# Fitting a Helical Minibinder to a YubB Ferredoxin-like Domain

A protein surface that mixes carboxylates with nonpolar patches poses a chemical problem: a binder must cover the greasy parts without stripping water from charges it cannot pair. Such a surface faced this 66-residue, two-helix minibinder on its target, a YubB ferredoxin-like domain-containing protein from Alphaproteobacteria. All structures and outcomes below were predicted by a structural model, and none was verified by experiment.

Target sequence: MGDRAPVHITIGGALPREHLEAFAAHAADYDLRTEWDGEPFDPAVLPLGEPLELYGTELNGGQIPEIDAFCAEHGLPFRCWSGGSLGAYLPEIILFDGQGPMRDYTASEDEYVLFPPSWISNFTRLRDLKREIARAEVTIPAFEITGGPSDDCD

Starting binder: MSRRLSAEELAANSRDKQERRNAAAARIIQLRKSGGGSPAEYAAAVDEFIEVMWQFRRQRTRLLLQ

The two are predicted to dock like this:
């Protein structure tokens, strides 16, 4: 198994309320926070009109597979960045646009997608290169809970 | 040779790892939905996801540090 690394995940889309408890359990299992040094995720406090952003530190291999899989199962778009370590390994991003397979890319510590020059050199048409770059730039929509007026009895 | 990969080898390795990672994610989903996999089977799917992504980081790092 590799080193431990930080994670910053941005999640969007519409999650049915009956699944919020399961999501929150996964977030708690990974000790995800609302900021790098912030409070644990609280499912009673959700962003208004914004994606949900969660942060973790010292995660095994910089991965939160159960959350990524949960999002894919429920069609929730996400971008999951995992930090690197200078001289040892580079950051990476897993991207899911709401359907189909997840994709992954090399990233920077500033959380930009990076493409190796050798990968770029394989394109002979600018249109094909632009298309593949665009696939890496999916915008994550607001995170919303759907269904029933209230499990929010607190 | 194995210390430095060509563009074609990198592309093939990337596709293989994406397929393995996506299969692990699908397995996690399947086991959760079925309620049927043993705890060991579930843990193995989670571990496969992590291992694949770790192998991928090692290869990318070797490429960029060469």

Each candidate carried several swaps and was compared with the parent sequence, meaning the best design up to that point.

## 1. R32Y, F49L and L63F

This mutant was predicted to bind far less avidly than the parent sequence. In the parent, binder Arg32 formed a salt bridge with target Glu73, Phe49 rested on the target's Pro65, Asp68 and Ile94, and binder Leu63 had no steady partner. The candidate gave no reliable pose, so its contacts could not explain the result.

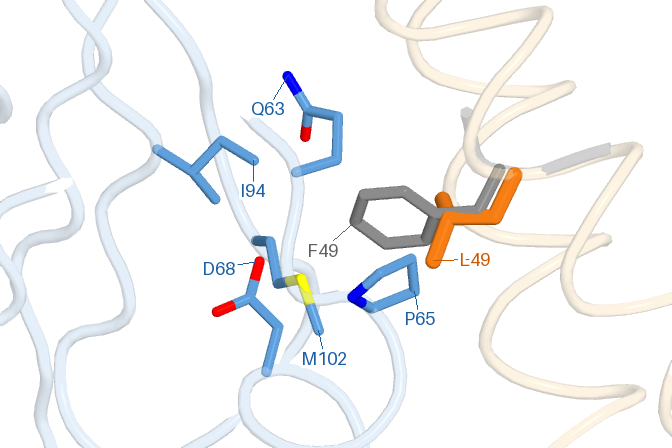
F49L, overlaid on the parent's pose near target Pro65, Asp68 and Ile94, with the old side chain gray, the new one orange and target residues blue. The close-ups each come from a single predicted structure, whose polar contacts are dashed; only those that persist from model to model count as bonds in the text.

## 2. R21L and K33R

For this pair, predicted binding was much lower. On helix 1, Arg21 had paired with target Asp104 and hydrogen-bonded to the backbone of target Met102. Leucine, which can do neither, only leaned on that methionine. The pose shifted, and binder position 33 left target Glu73 to hydrogen-bond with target Gln99.

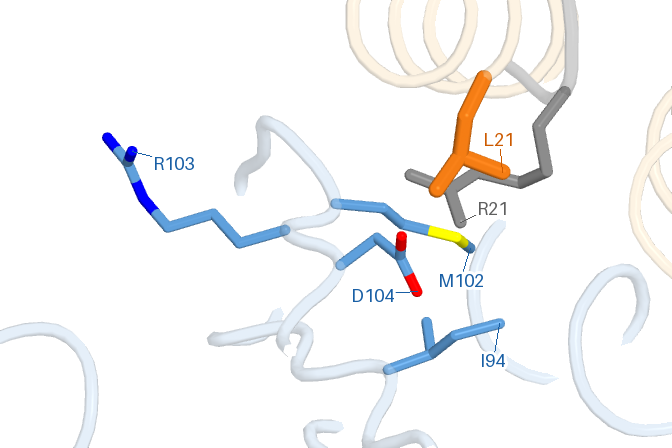
R21L beside target Ile94, Met102 and Asp104.

## 3. R21L and A25M

With these swaps, predicted binding moved sharply downward. Binder Met25 reached the target's Ala72 and Met102, where alanine had made little contact, but Leu21 again lacked arginine's polar bonds. Added nonpolar bulk apparently did not make up for them.

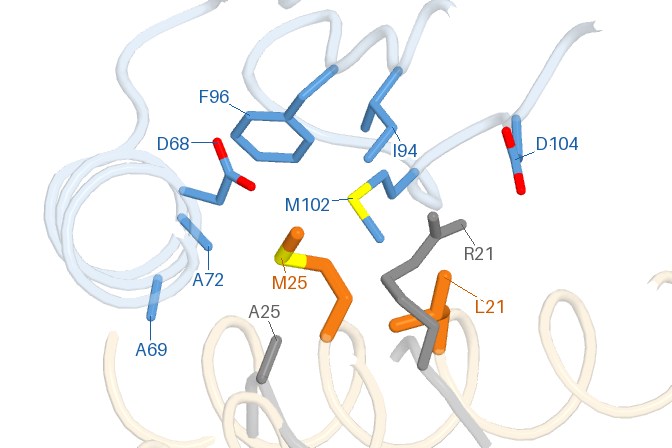
R21L and A25M near target Ala72, Met102 and Asp104.

## 4. R32N, F56I and R57Q

In this binder, the three swaps greatly reduced predicted binding. On helix 2, Arg57 had paired with target Glu92 and hydrogen-bonded to the target's Ser82 and the backbones of Gly83 and Leu90. In a shifted pose, the shorter, neutral Gln57 merely touched target Gly61 and Gln63. Binder Asn32 traded the salt bridge with target Glu73 for a backbone hydrogen bond, and Ile56 lost touch with target Asp104.

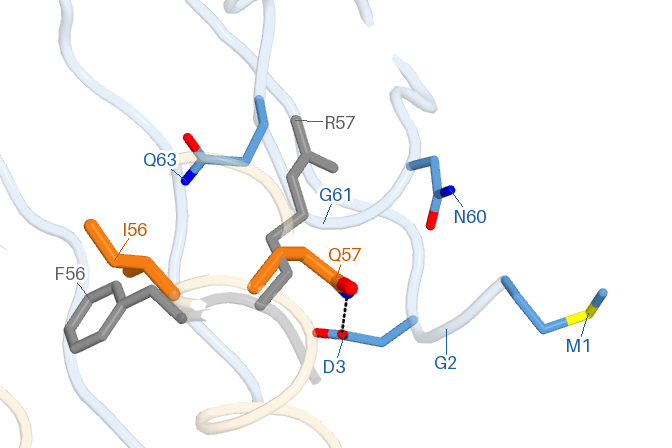
R57Q and F56I near target Asn60, Gly61 and Gln63, with the old binder overlaid on the new pose.

## 5. F49A, M53R and W54Q

Introducing these helix 2 swaps lowered predicted affinity. Binder Ala49 retained only target Pro65, and Gln54 gave up tryptophan's contact with target Gly2 and Asp3. New polar bonds formed, from binder Arg53 to target Glu92 and from binder Gln54 to target Gln63 and Tyr89, but seemingly could not repay the removal of two aromatic rings.

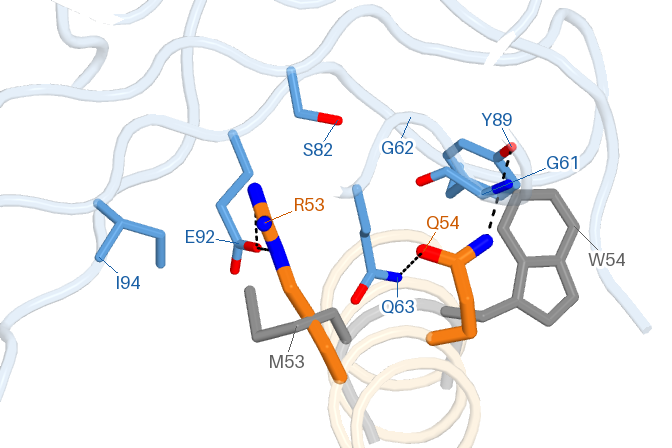
M53R and W54Q near target Gln63, Tyr89 and Glu92.

## 6. R32H, R60I and L63S

With these swapped in, the candidate ended up a far weaker binder in the model. Binder Arg60 had held target Asp104 by both side chain and backbone, whereas Ile60 found no lasting partner. The binder docked differently, with His32 on target Leu114 instead of Glu73, and binder position 63 stayed unengaged. Losing two salt bridges may have undermined the original pose.

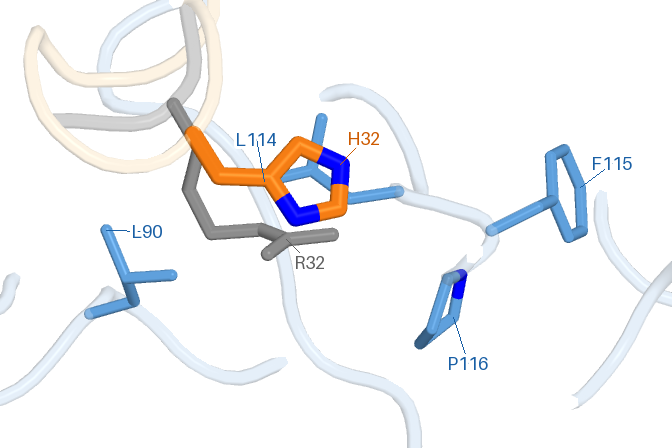
R32H near target Leu114, Phe115 and Pro116, with the old binder overlaid on the new pose.

## 7. A7V, F49D and L64S

This mutant was expected to bind less avidly than the parent sequence. Binder Asp49 kept only target Pro65 and placed a negative charge near an already acidic surface. Binder Ser64 lost leucine's contacts with target Leu90 and Thr106, while Val7 only grazed target Ser118. The binder's Arg21 gained salt bridges to target Asp68 and Glu92, which evidently did not compensate.

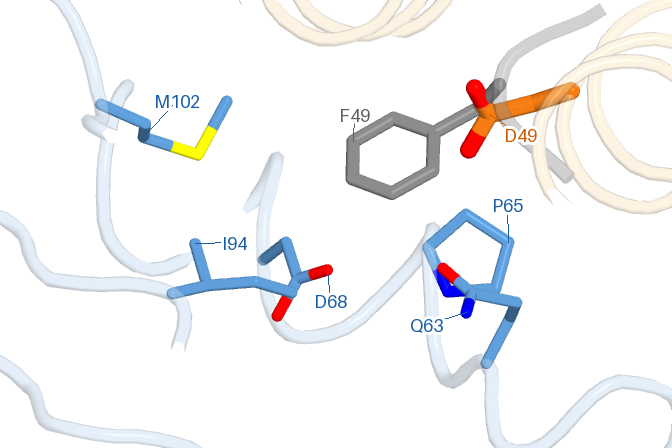
F49D near target Pro65, Asp68 and Ile94.

## 8. R21K and I50L

For these two swaps, computed binding was much lower. Binder Lys21 still touched target Asp104, but without the salt bridge or the bond to target Met102. Binder Leu50 kept target Gln63 and Pro65 and lost Asn60. Both swaps preserved chemical class, suggesting that shape mattered at one or both positions.

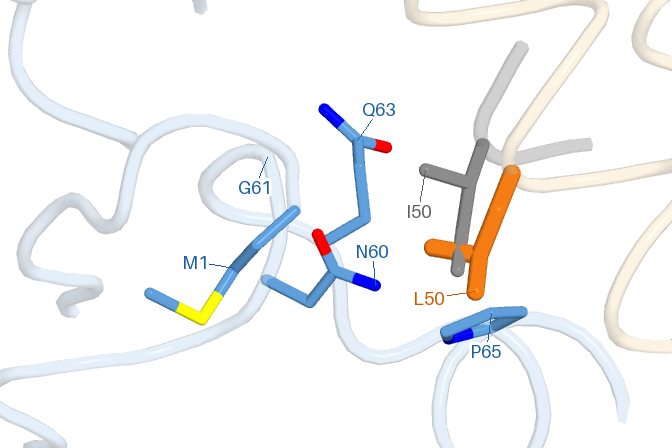
I50L beside target Asn60, Gln63 and Pro65.

## 9. R21K and F49L

The predicted direction of binding was steeply downward. This time binder Lys21 paired with target Asp104, though it again missed the backbone of target Met102. The pose shifted, and binder Leu49 lay on target Ala69, away from phenylalanine's three partners. Retaining charge and hydrophobicity was apparently not enough.

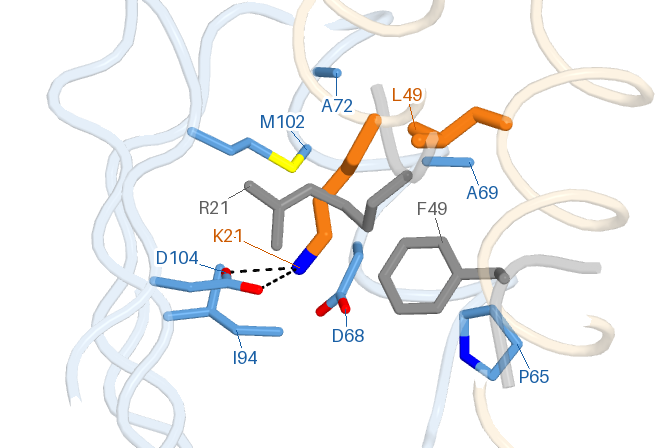
R21K and F49L near target Pro65, Ala69, Met102 and Asp104.

## 10. F49L, R57K and L63N

Together, these swaps greatly reduced predicted binding, and no trustworthy pose emerged. Lysine's single amino group would struggle to reproduce the spread of hydrogen bonds made by binder Arg57. With the ring at binder position 49 also gone, however, the cause could not be isolated.

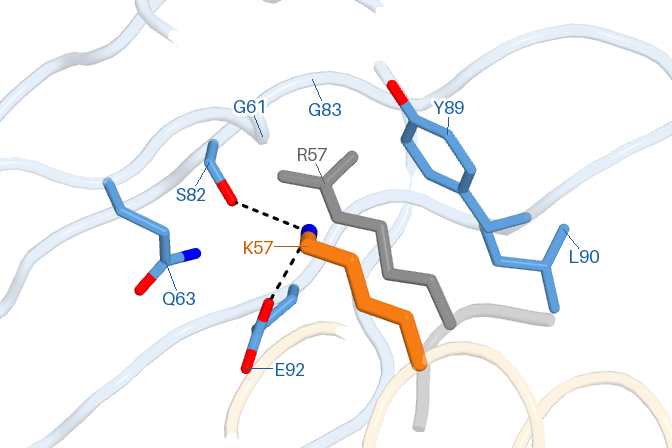
R57K near target Ser82, Gly83, Leu90 and Glu92.

## 11. L10V, A25I and I28V

Introducing these helix 1 swaps lowered predicted affinity substantially. Binder Ile25 settled against target Ala69 and Met102, which alanine had only brushed. The smaller Val28, however, lost target Pro65 and scarcely reached Ala69, while binder position 10 remained marginal. Neighboring contacts slipped too, including binder Ile29 on target Glu73, so the packing may have loosened overall.

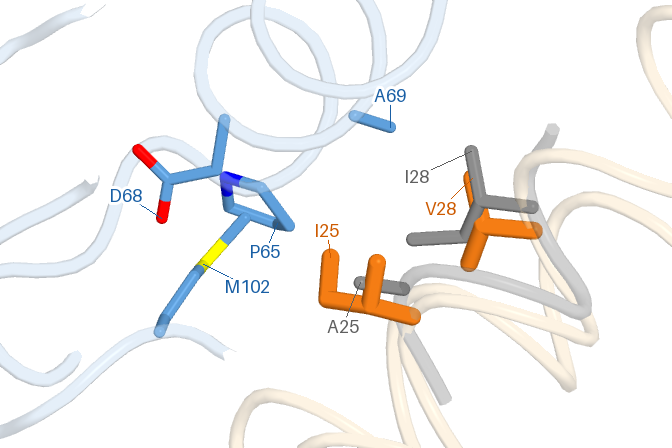
A25I and I28V near target Pro65, Ala69 and Met102.

## 12. A7S, R21Q and I29T

These swaps left the candidate a much weaker binder by prediction. Neutral Gln21 could offer target Asp104 a hydrogen bond but no salt bridge. In a shifted pose, binder Thr29 touched target Gln99 instead of Ala69 and Glu73, Ser7 had no steady contact, and binder Tyr42 released target Glu66. Every replacement of Arg21 so far had accompanied a large predicted loss.

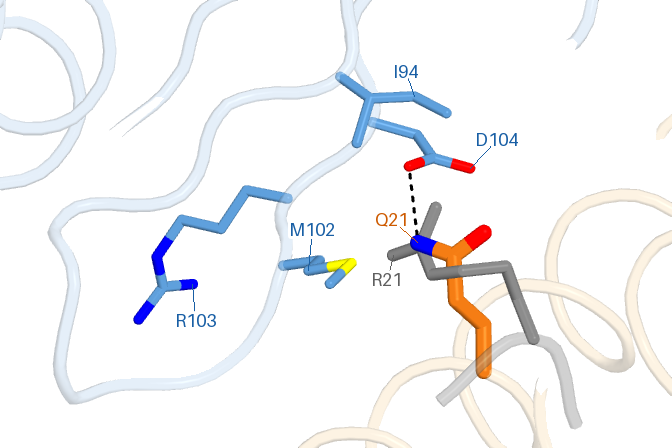
R21Q beside target Met102, Arg103 and Asp104.

## 13. I50M and L63K

The double mutant was predicted to bind far less avidly than the parent sequence. Binder Met50 touched the same target residues as isoleucine had (Asn60, Gln63 and Pro65), and Lys63 stayed clear of the target. The binder's Ile28 and Val46 both lost target Pro65, hinting at disturbed packing, but the contacts did not readily explain so large a drop.

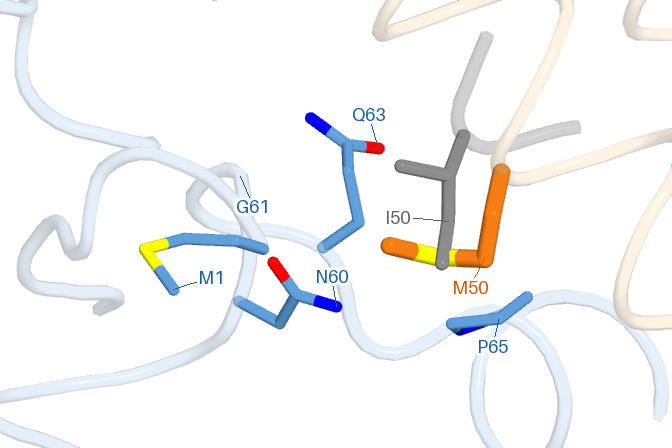
I50M beside target Asn60, Gln63 and Pro65.

## 14. N22A, Y42V and R60Y

For this trio, modelled binding was much lower. Binder Ala22 lost target Pro101, Val42 could not form tyrosine's hydrogen bond to target Glu66, and Tyr60 abandoned target Asp104 and only skimmed Thr106. Two carboxylates thus lost a polar partner, a plausible cost even though other salt bridges rearranged around them.

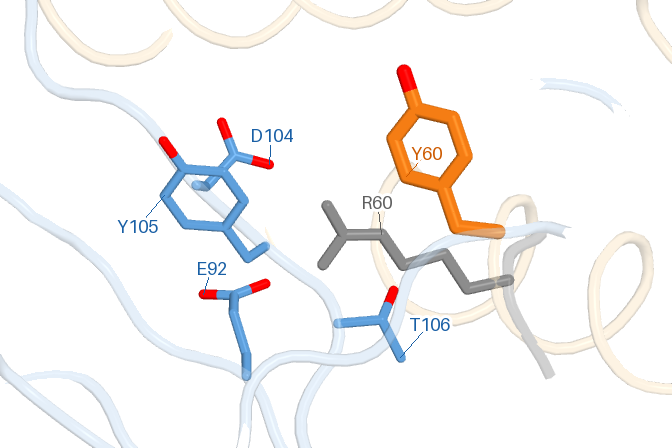
R60Y near target Asp104, Tyr105 and Thr106.

## 15. A7R, M53H and R57L

Predicted binding moved downward with these swaps. The binder adopted a different pose, in which His53 and Leu57 both met target Gln63 and Arg7 had no stable partner. Methionine's contacts with target Ile94 and Asp104 disappeared, as did the whole polar network of binder Arg57, which had probably helped fix the orientation.

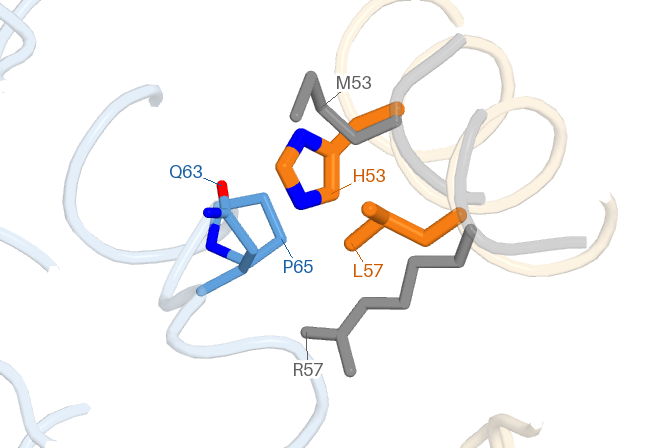
R57L and M53H near target Gln63 and Pro65, with the old binder overlaid on the new pose.

## 16. A7F, I50P and F56I

In this binder, the swaps cut predicted binding severely, leaving no dependable pose. Proline lacks the backbone NH that a helix needs, so Pro50 may have distorted helix 2 where isoleucine had met target Pro65. The other two swaps could also have contributed.

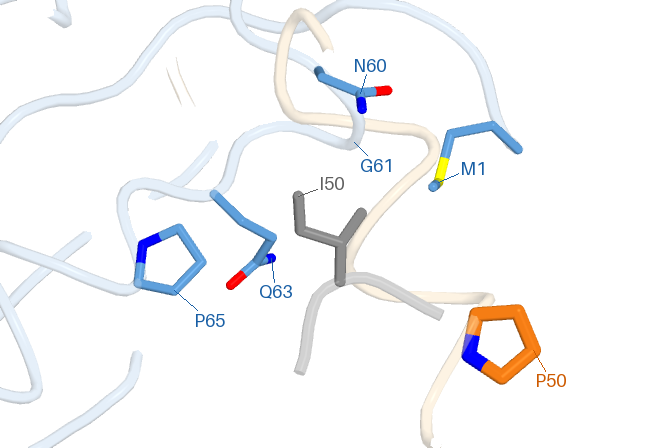
I50P near target Asn60, Gln63 and Pro65, overlaid on the parent's pose.

## 17. K33R and R58I

Introducing this pair raised predicted affinity. Binder Lys33 had only rested against target Glu73, whereas Arg33 added a salt bridge. On helix 2, Ile58 packed against target Tyr89, where arginine had made no steady contact. Each swap suited its neighbor, a carboxylate in one case and an aromatic ring in the other, so either could have helped. K33R had also appeared in candidate 2, but there Arg21 was missing and the pose had shifted. Both swaps were carried into the new parent sequence.

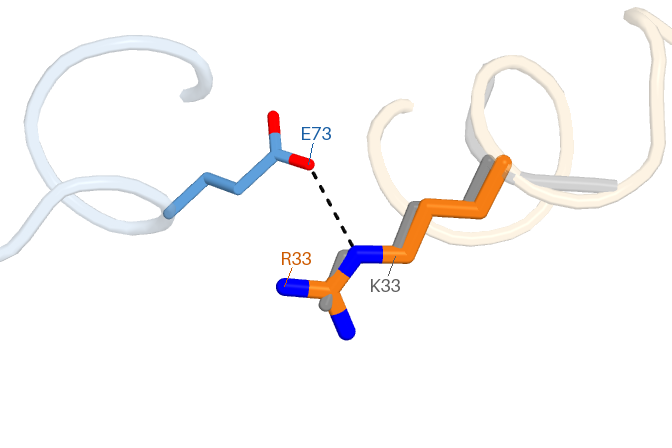
K33R beside target Glu73.

## 18. A7G, A11L and A25I

With these swapped in, the candidate became a stronger predicted binder than the new parent. Binder Leu11 reached target Trp119 and Asn122, which alanine had not, and the backbone of Gly7 hydrogen-bonded to that asparagine. Binder Ile25 covered target Asp68, Ala69 and Met102. Nearby, the binder's Arg21 lost its backbone bond to target Met102 but gained a salt bridge to target Asp68.

Extending the contact along helix 1 probably helped. A25I could not be credited alone, having also appeared, with different companions, in the much poorer candidate 11. All three swaps joined the parent sequence.

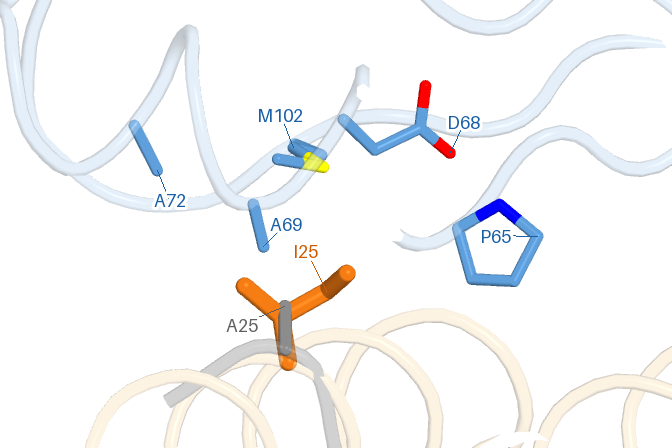
A25I near target Asp68, Ala69 and Met102.

## 19. I25H, F49N and T61F

This mutant was expected to bind far less avidly than the parent sequence, and it gave no credible pose. In the parent, binder Ile25 lay on target Ala69 and Met102, Phe49 on target Pro65, and Thr61 hydrogen-bonded to the backbone of target Leu90. Making two packing residues polar while removing that hydroxyl could explain the loss.

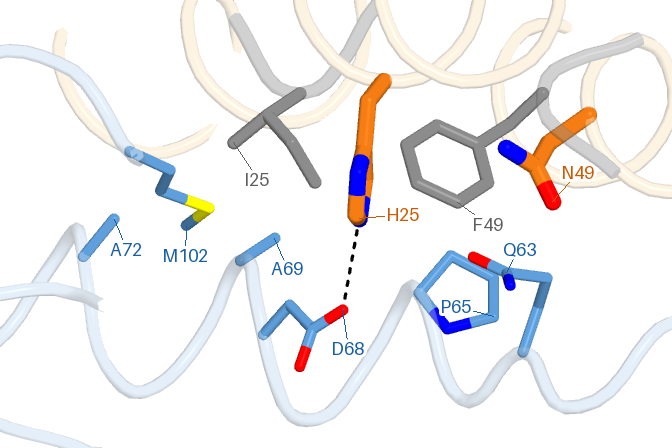
I25H and F49N near target Pro65, Ala69 and Met102.

## What the predictions favor on this target

The best design was candidate 18, which carried A7G, A11L, A25I, K33R and R58I. It had a confidently modelled interface and was predicted to bind better than the starting design.

Final binder: MSRRLSGEELLANSRDKQERRNAAIARIIQLRRSGGGSPAEYAAAVDEFIEVMWQFRIQRTRLLLQ

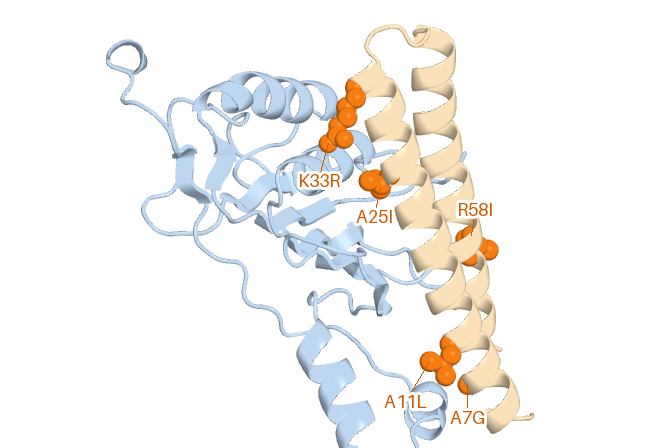
The final complex, with the target pale blue, the binder pale orange and side chains that differ from the start shown as orange spheres.

The predictions favored arginine facing the target's acidic residues. In the final model, binder Arg21 paired with target Asp68, Glu92 and Asp104, binder Arg60 with target Asp104, and binder Arg33 with target Glu73. Binder Arg57 hydrogen-bonded to target Ser82, Gly83 and Leu90. Hydroxyl groups supplied further links, from binder Tyr42 to target Glu66 and from binder Thr61 to target Leu90.

Between these polar sites, the models favored well-fitted nonpolar side chains. Binder Phe49 and Ile50 covered target Pro65, binder Ile25 and Ile29 met target Ala69, and binder Trp54 and Ile58 lay against target Tyr89. Binder Leu11 extended the interface to target Trp119.

The predictions argued against replacing the binder's Arg21, Arg57 or Arg60, shrinking Phe49 or making it polar, and altering Ile50, even conservatively. Because swaps always came in groups, these were patterns rather than isolated effects. Both predicted gains kept that core intact and added contacts at positions that had been loosely engaged or unused.